Designing a minibinder against a deazaflavin-dependent oxidoreductase

A phenylalanine at the start of the target's N-terminal helix is the landmark of this site. It heads a hydrophobic stripe that runs along the helix, with a lysine and an arginine at its edge. The target is a deazaflavin-dependent oxidoreductase of the nitroreductase family, from the Terrabacteria group, and the binder is a helical protein of 85 residues.

Target sequence: MTHGNSRPSGFERFANKLVGRLVALGVGPRSMRSLSVRGRSSGKWYSSPVNLLELNGTRYLLAPRGTTQWVRNLRAAGSGELRRGKFVETFQAVELPDEAKPVIMQSYLQRWHSQVKQFFPGLDASSSLDELLARAGDYPVFELS

Starting binder: MRRRRLSREEQFRRAARAARRLLRRRGIDPSRRELRDLADSIIDFFGFFSPEDVLEFADLVFAQGGLPESLERLYRAYARFRRRR

Backbone model:
């Protein structure tokens, strides 16, 4: 993937940083937030762009790329910050078991499938809850409070 | 025009100018720290894109509704600009 006609090393990390900083300033889709979490080893704050899913009054973060660094950091910290422009909020997070994920995954795909389809092969907004459950282990989901 | 290696300070000045233009178009008045942080992110792309191109591609990313697919679109745009240079 990254050789021959591939993109430069570290491109994704740099792009995420750029987009996250733009979102933190209030640039970008209204659903996006800059997520900041303390690094589990360094203690430093790390930021990533995420889509904030609200479903029936409860807010969720879903990791379409699986267990990334922000997922590992959020597991360890149990809390973080969401920022968009002047609005900053702290939150507590609980990671959901697979059985609780299908409805949230469905809502996530209904809203952002076109953005994340490469990470959900064979799934879309019309996938059955049983199909989503079978794949739930690939997608960390956190409930925020 | 012959491409030369820019100093870090020159890279920062160009990135900050482009960042300020983008934010002003959107009615955003950033703090000194916010501007520096954004410019630093743009500097990470020097060697591949101009600061203006980086910010234009971010707009395309947002217009397509998301980051993951948009990273591929940003990369494709970079490849096209490389061919035009």

All structures and outcomes here are computed predictions, and none has been tested experimentally.

The landmark is target Phe11, and the stripe continues through Phe14, Ala15, Leu18, Val19, Leu22 and Leu25. The binder's second helix lies along it, presenting Leu38, Ser41 and Phe45. Binder Phe62, on helix 3, covers the far end and the loop beyond, while Leu74 and Tyr75, on helix 4, meet target Phe11. Each mutant is made from, and compared with, the best design so far, which I call the working design.

1. R26W/V54M ranks far worse than the starting design. In the original, binder Arg26 on helix 1 rests against target Val27, and binder Val54 on helix 3 against target Leu18. The mutant cannot be placed on the target with confidence, so it offers no new contacts to interpret. The larger side chains may crowd the interface, but either edit could be responsible.

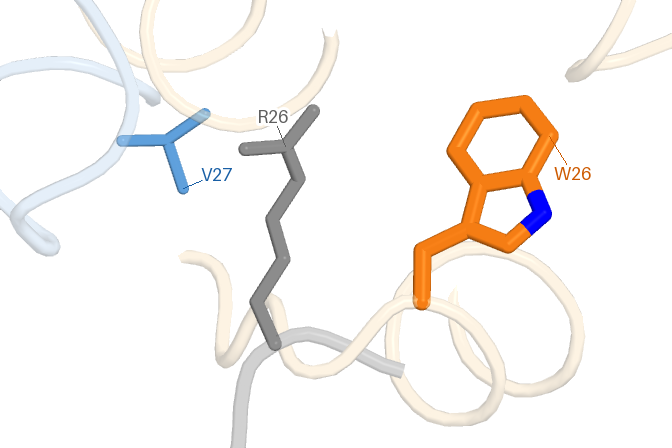
R26W near target Val27, with the mutant laid onto the earlier pose, the old side chain in gray, the new one in orange and the target in blue. In every panel, a dashed line is a polar contact in that particular model; the description keeps to bonds found in a majority of the models.

2. E72R/Y75H is predicted to impair binding and is dropped. On binder helix 4, Glu72 forms a salt bridge with target Arg7, while Tyr75 hydrogen-bonds to the backbone of target Ser6 and Arg7 and lies against Pro8 and Phe11. No reliable pose emerges for the mutant. Reversing the charge could repel target Arg7, and the shorter histidine may not reach the tyrosine's partners.

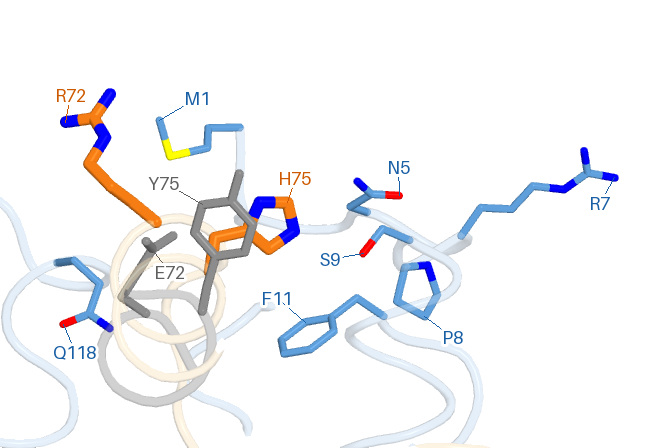
E72R/Y75H with target residues including Arg7, Pro8, Ser9 and Phe11.

3. E34W/L74I is computed to be strongly unfavorable. Binder Glu34 on helix 2 normally touches target Leu25, and binder Leu74 touches target Phe11, but the mutant's placement is uncertain. Tryptophan may be too bulky for its spot, and beta-branched isoleucine fits a helix differently from leucine. The two effects cannot be separated here.

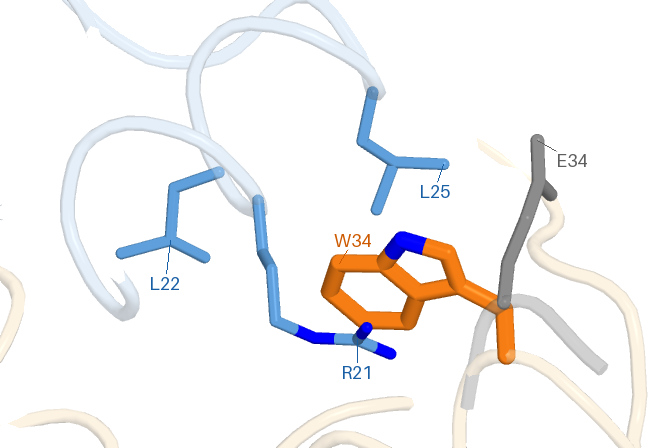
E34W beside target Arg21, Leu22 and Leu25.

4. With I28R/S41Y, the design is much less likely to bind, by the model. Binder Ile28, in a loop, only grazes target Leu25 and Val27. Binder Ser41 sits against target Lys17 and Leu18 and hydrogen-bonds to Arg21. The mutant has no trustworthy pose, so I can only infer that a tyrosine ring lacks room between the helices, or that arginine suits the hydrophobic surroundings of position 28 poorly.

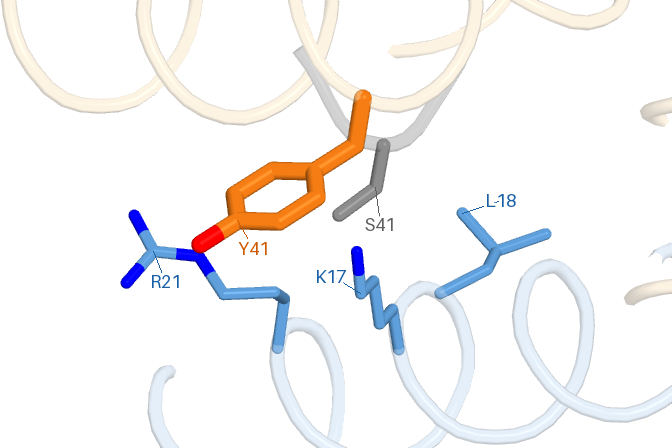
S41Y beside target Lys17, Leu18 and Arg21.

5. E34A/L71K ranks worse, so the starting sequence remains the working design. The edits replace binder Glu34, which meets target Leu25, and binder Leu71 on helix 4, which lies against target Glu12 and Ala15. Lysine could in principle pair with that glutamate, but there is no dependable pose to support this. Lost packing at either position is a plausible cost.

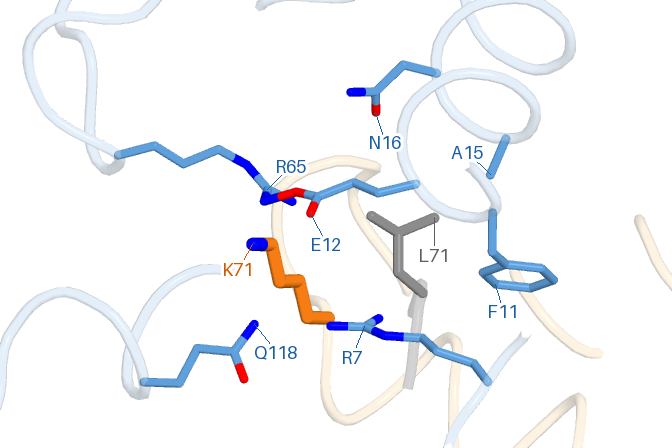
L71K laid onto the earlier pose, with target residues including Phe11, Glu12, Ala15 and Asn16.

6. F49L is predicted to improve binding and becomes the working design. Binder Phe49, in the loop after helix 2, only brushes target Phe11, and Leu49 makes no consistent contact with the target. Binder Leu67 also loses its contact with target Val19. The contacts do not explain the gain, although a smaller side chain might let the loop settle better.

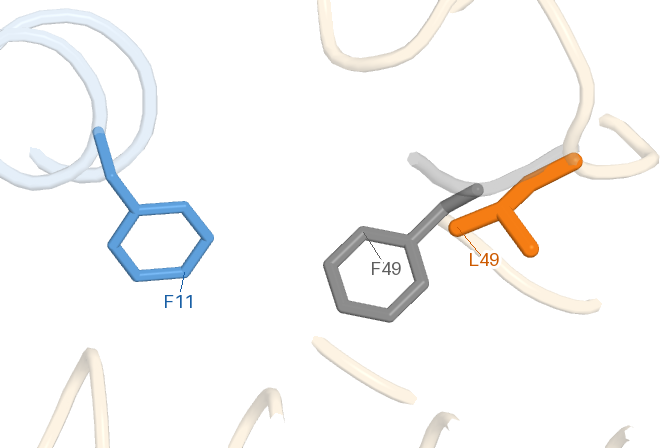
F49L near target Phe11.

7. L22F/F45M ranks better, and both edits are carried forward. On binder helix 1, the old leucine hardly reaches the target, whereas Phe22 lies against target Leu22 and Val27. Binder Met45 keeps the old ring's contacts with target Phe11, Phe14 and Ala15 but gives up Leu18. Elsewhere, binder Glu69 reaches target Gln118, and binder Leu71 gains a backbone hydrogen bond to target Glu12. The ring may fill a gap at one end of the stripe while flexible methionine adapts to the other, but neither edit is tested alone.

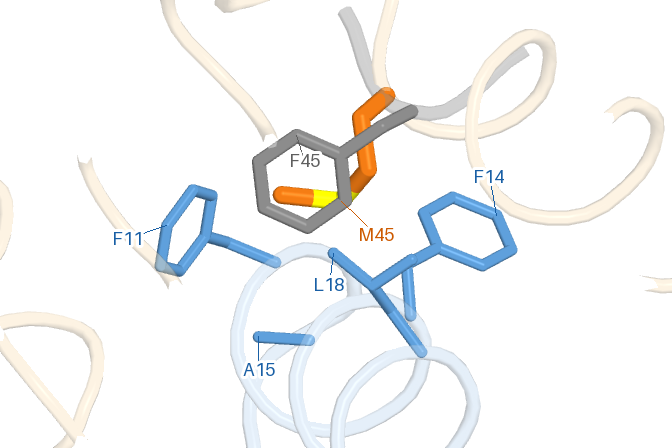
F45M among target Phe11, Phe14, Ala15 and Leu18.

8. I42V leaves the ranking essentially unchanged and is not kept. At this position on binder helix 2, isoleucine and valine both just skim target Leu18. Binder Phe48 picks up a contact with target Phe14, to no clear benefit. The missing methyl group seems to matter little.

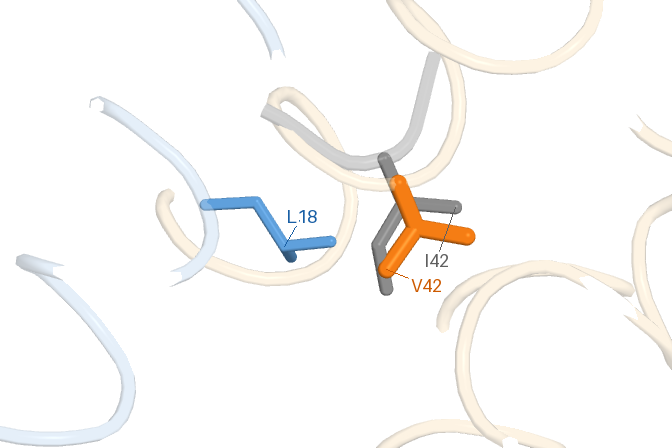
I42V near target Leu18.

9. V61A/L67P ranks about level with the working design, which stays as it is. On binder helix 3, Ala61 loses the valine's marginal contact with target Val19. In the following loop, binder Leu67 lies on target Met32 and Pro49, whereas Pro67 meets Trp112, Gln115 and Val116. Binder Pro68 takes over target Pro49, and binder Glu69 moves from target Gln118 to Arg65. The loop appears to trade one set of contacts for another of similar value.

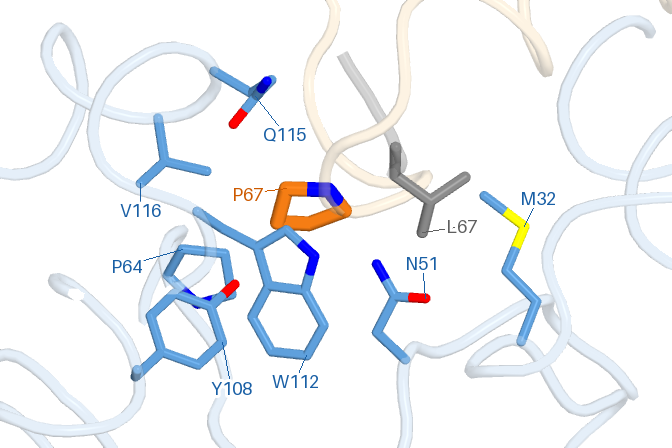
L67P with target residues including Met32, Trp112, Gln115 and Val116.

10. L38W/L71F is predicted to impair binding severely. In the working design, binder Leu38 rests on target Leu22, and binder Leu71 fits against target Glu12, Ala15 and Asn16. The mutant has no convincing placement. Both leucines face the target helix directly, so there may be no space for an aromatic ring at one or both positions.

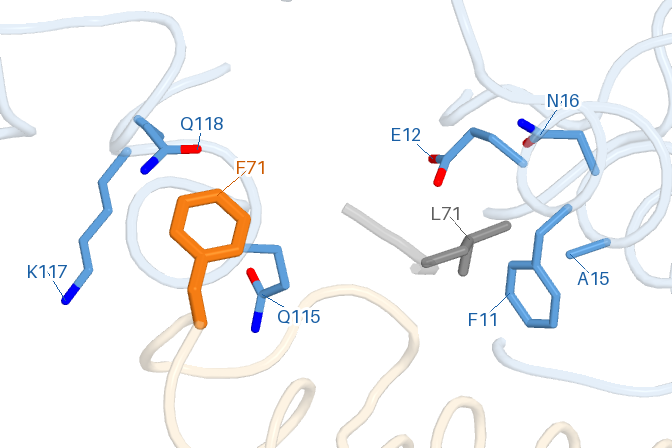
L71F laid onto the earlier pose, with target residues including Phe11, Glu12, Ala15 and Asn16.

11. L67H/F81R is computed to be favorable, and both edits enter the working design. Binder His67 keeps the leucine's contacts with target Met32 and Pro49, adding a hydrogen bond to Asn16 and a backbone hydrogen bond to Asn51. Binder Gly65 gains a backbone hydrogen bond to target Trp112, and binder Ser70 reaches target Phe119. Binder Glu69 exchanges target Gln118 for Pro64, while binder Leu71 stops packing against target Glu12. Histidine plausibly suits this partly polar patch because it can both pack and hydrogen-bond. Position 81 on helix 4 has no lasting target contact before or after, but it could contribute indirectly.

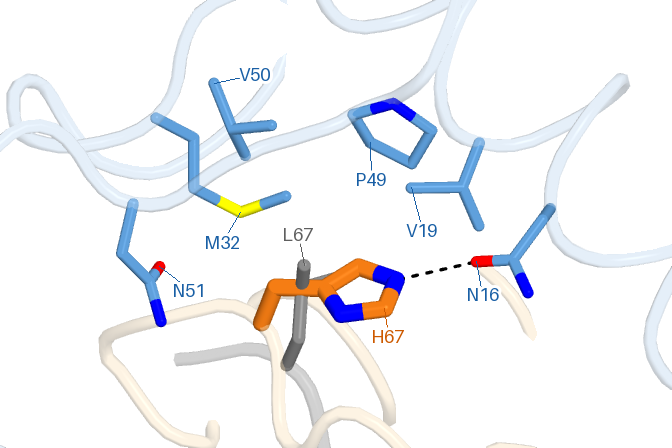
L67H with target residues including Asn16, Met32, Pro49 and Asn51.

12. S41D makes the design less likely to bind, by the model, and is discarded. Binder Asp41 forms salt bridges with target Lys17 and Arg21 but gives up the serine's contact with Leu18. Binder Asp37 also pairs with target Arg21. Farther away, binder Gly65 loses its bond to target Trp112, and binder His67 loses target Asn16 and Met32. The new charge pairs may shift the binder at the loop's expense, or fail to repay the cost of stripping water from aspartate.

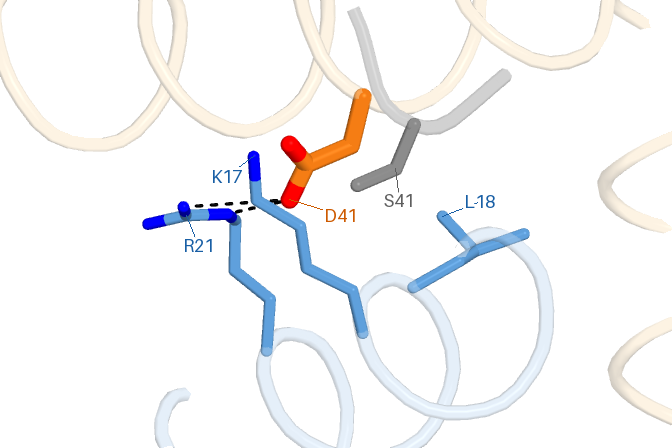
S41D beside target Lys17, Leu18 and Arg21.

13. R3Y/I28V ranks worse than the working design. Binder position 3 has no consistent target contact with either side chain. Binder Val28 settles against target Leu25, where isoleucine only brushes Leu25, Gly26 and Val27. Binder Met45 gains target Leu18, and binder His67 gains target Val116 and a hydrogen bond to Asn51. However, binder Phe48 leaves target Phe11, and the loop's bonds to target Trp112 and Asn16 disappear. Why these edits disturb such distant contacts is unclear.

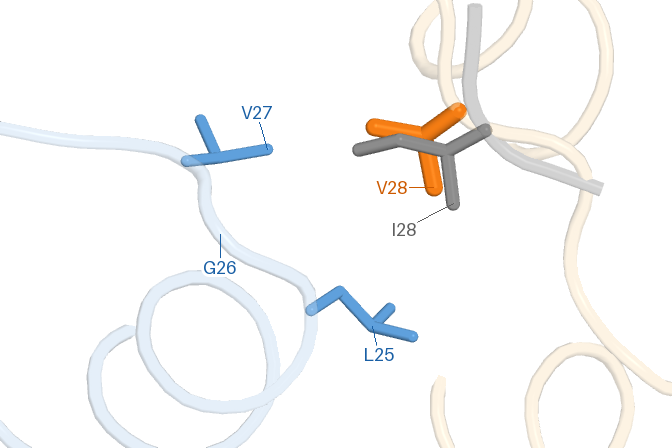
I28V beside target Leu25, Gly26 and Val27.

14. E72L/L74N is computed to be unfavorable and is not kept. In the working design, binder Glu72 hydrogen-bonds to target Ser9, touches Phe11 and makes a backbone hydrogen bond to Glu12, despite their like charges. Leu72 simply lies against target Glu12. Binder position 74 now has no regular target contact as either leucine or asparagine. Contacts with target Leu18 and Val116 appear, but binder Phe48 again leaves target Phe11, and the loop's bonds to target Trp112 and Asn16 are lost.

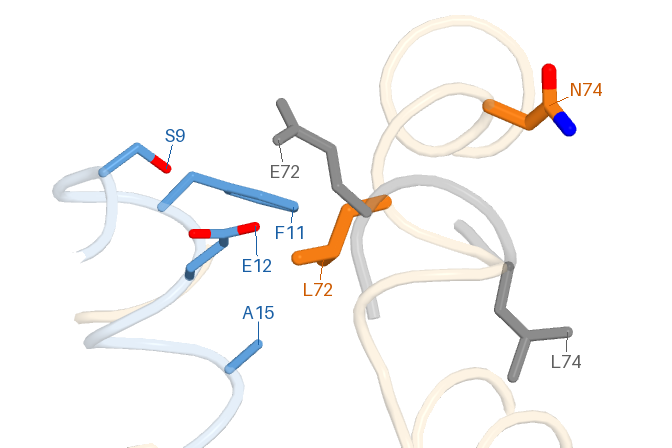
E72L/L74N with target Ser9, Phe11, Glu12 and Ala15.

15. E72L alone is computed to be roughly neutral, so the working design keeps Glu72. Binder Leu72 retains the contact with target Phe11, and losing the hydrogen bonds may be offset by removing the repulsion with target Glu12. This points to L74N, alone or in combination, as the problem in the previous mutant. Asparagine is a poor helix former and may weaken the binder's own packing.

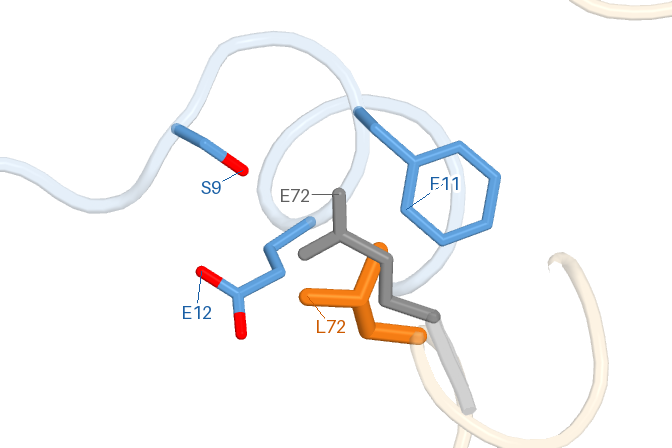
E72L beside target Ser9, Phe11 and Glu12.

16. R82L is predicted to impair binding and is dropped. Near the end of binder helix 4, neither side chain keeps a contact with the target. Even so, the backbone bond of binder Gly65 moves from target Trp112 to Gln115, and binder Gln64 loses its own bond to that glutamine. Binder His67 trades its hydrogen bond to target Asn16 for one to Asn51, and binder Val54 gains target Leu18. No direct contact explains the result, so the effect is presumably indirect.

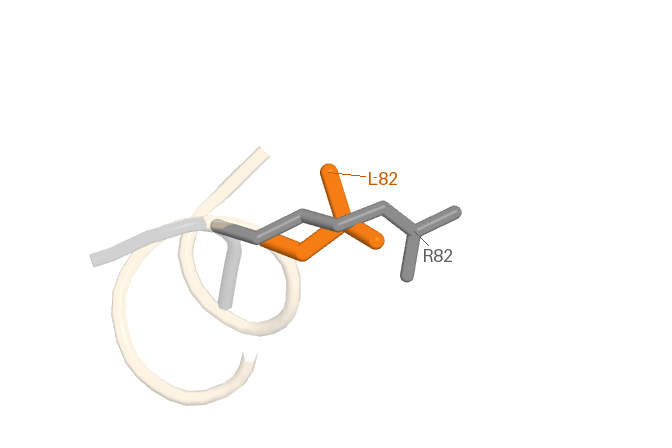
R82L, with no target residue close enough to be drawn.

The best design overall is mutant 11, which carries L22F/F45M/F49L/L67H/F81R. It ranks far better than the start, and its interface is predicted with confidence.

Final binder: MRRRRLSREEQFRRAARAARRFLRRRGIDPSRRELRDLADSIIDMFGFLSPEDVLEFADLVFAQGGHPESLERLYRAYARRRRRR

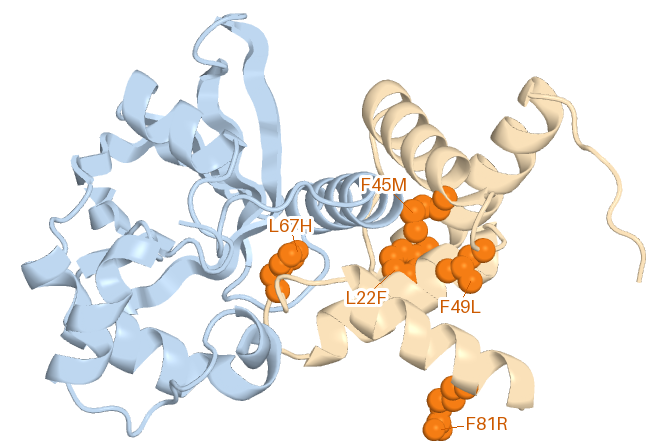
The final complex, with the target in pale blue, the binder in pale orange and the side chains that differ from the start as orange spheres.

For this target, the predictions favor a binder that covers the hydrophobic stripe with well-fitted side chains. Binder Met45, Phe48, Phe57 and Tyr75 surround target Phe11, while binder Phe22, Leu38 and Phe62 gather around target Leu22. Between these clusters, position 41 appears to suit a small, neutral residue such as serine, which outranks aspartate despite the latter's salt bridges.

Beside the stripe, the predictions favor a loop that combines packing with hydrogen bonds, with binder His67 reaching target Asn16 and Asn51 and binder Gly65 reaching target Trp112. The Asn16 and Trp112 bonds vanish in every lower-ranking mutant of the final design, although that does not prove cause. Away from direct contact, leucine is favored over phenylalanine at binder position 49, and Leu74 and Arg82 seem worth keeping. The predictions also argue against large rings at binder positions 26, 34, 38, 41 and 71, with the caution that each was tried only alongside another edit.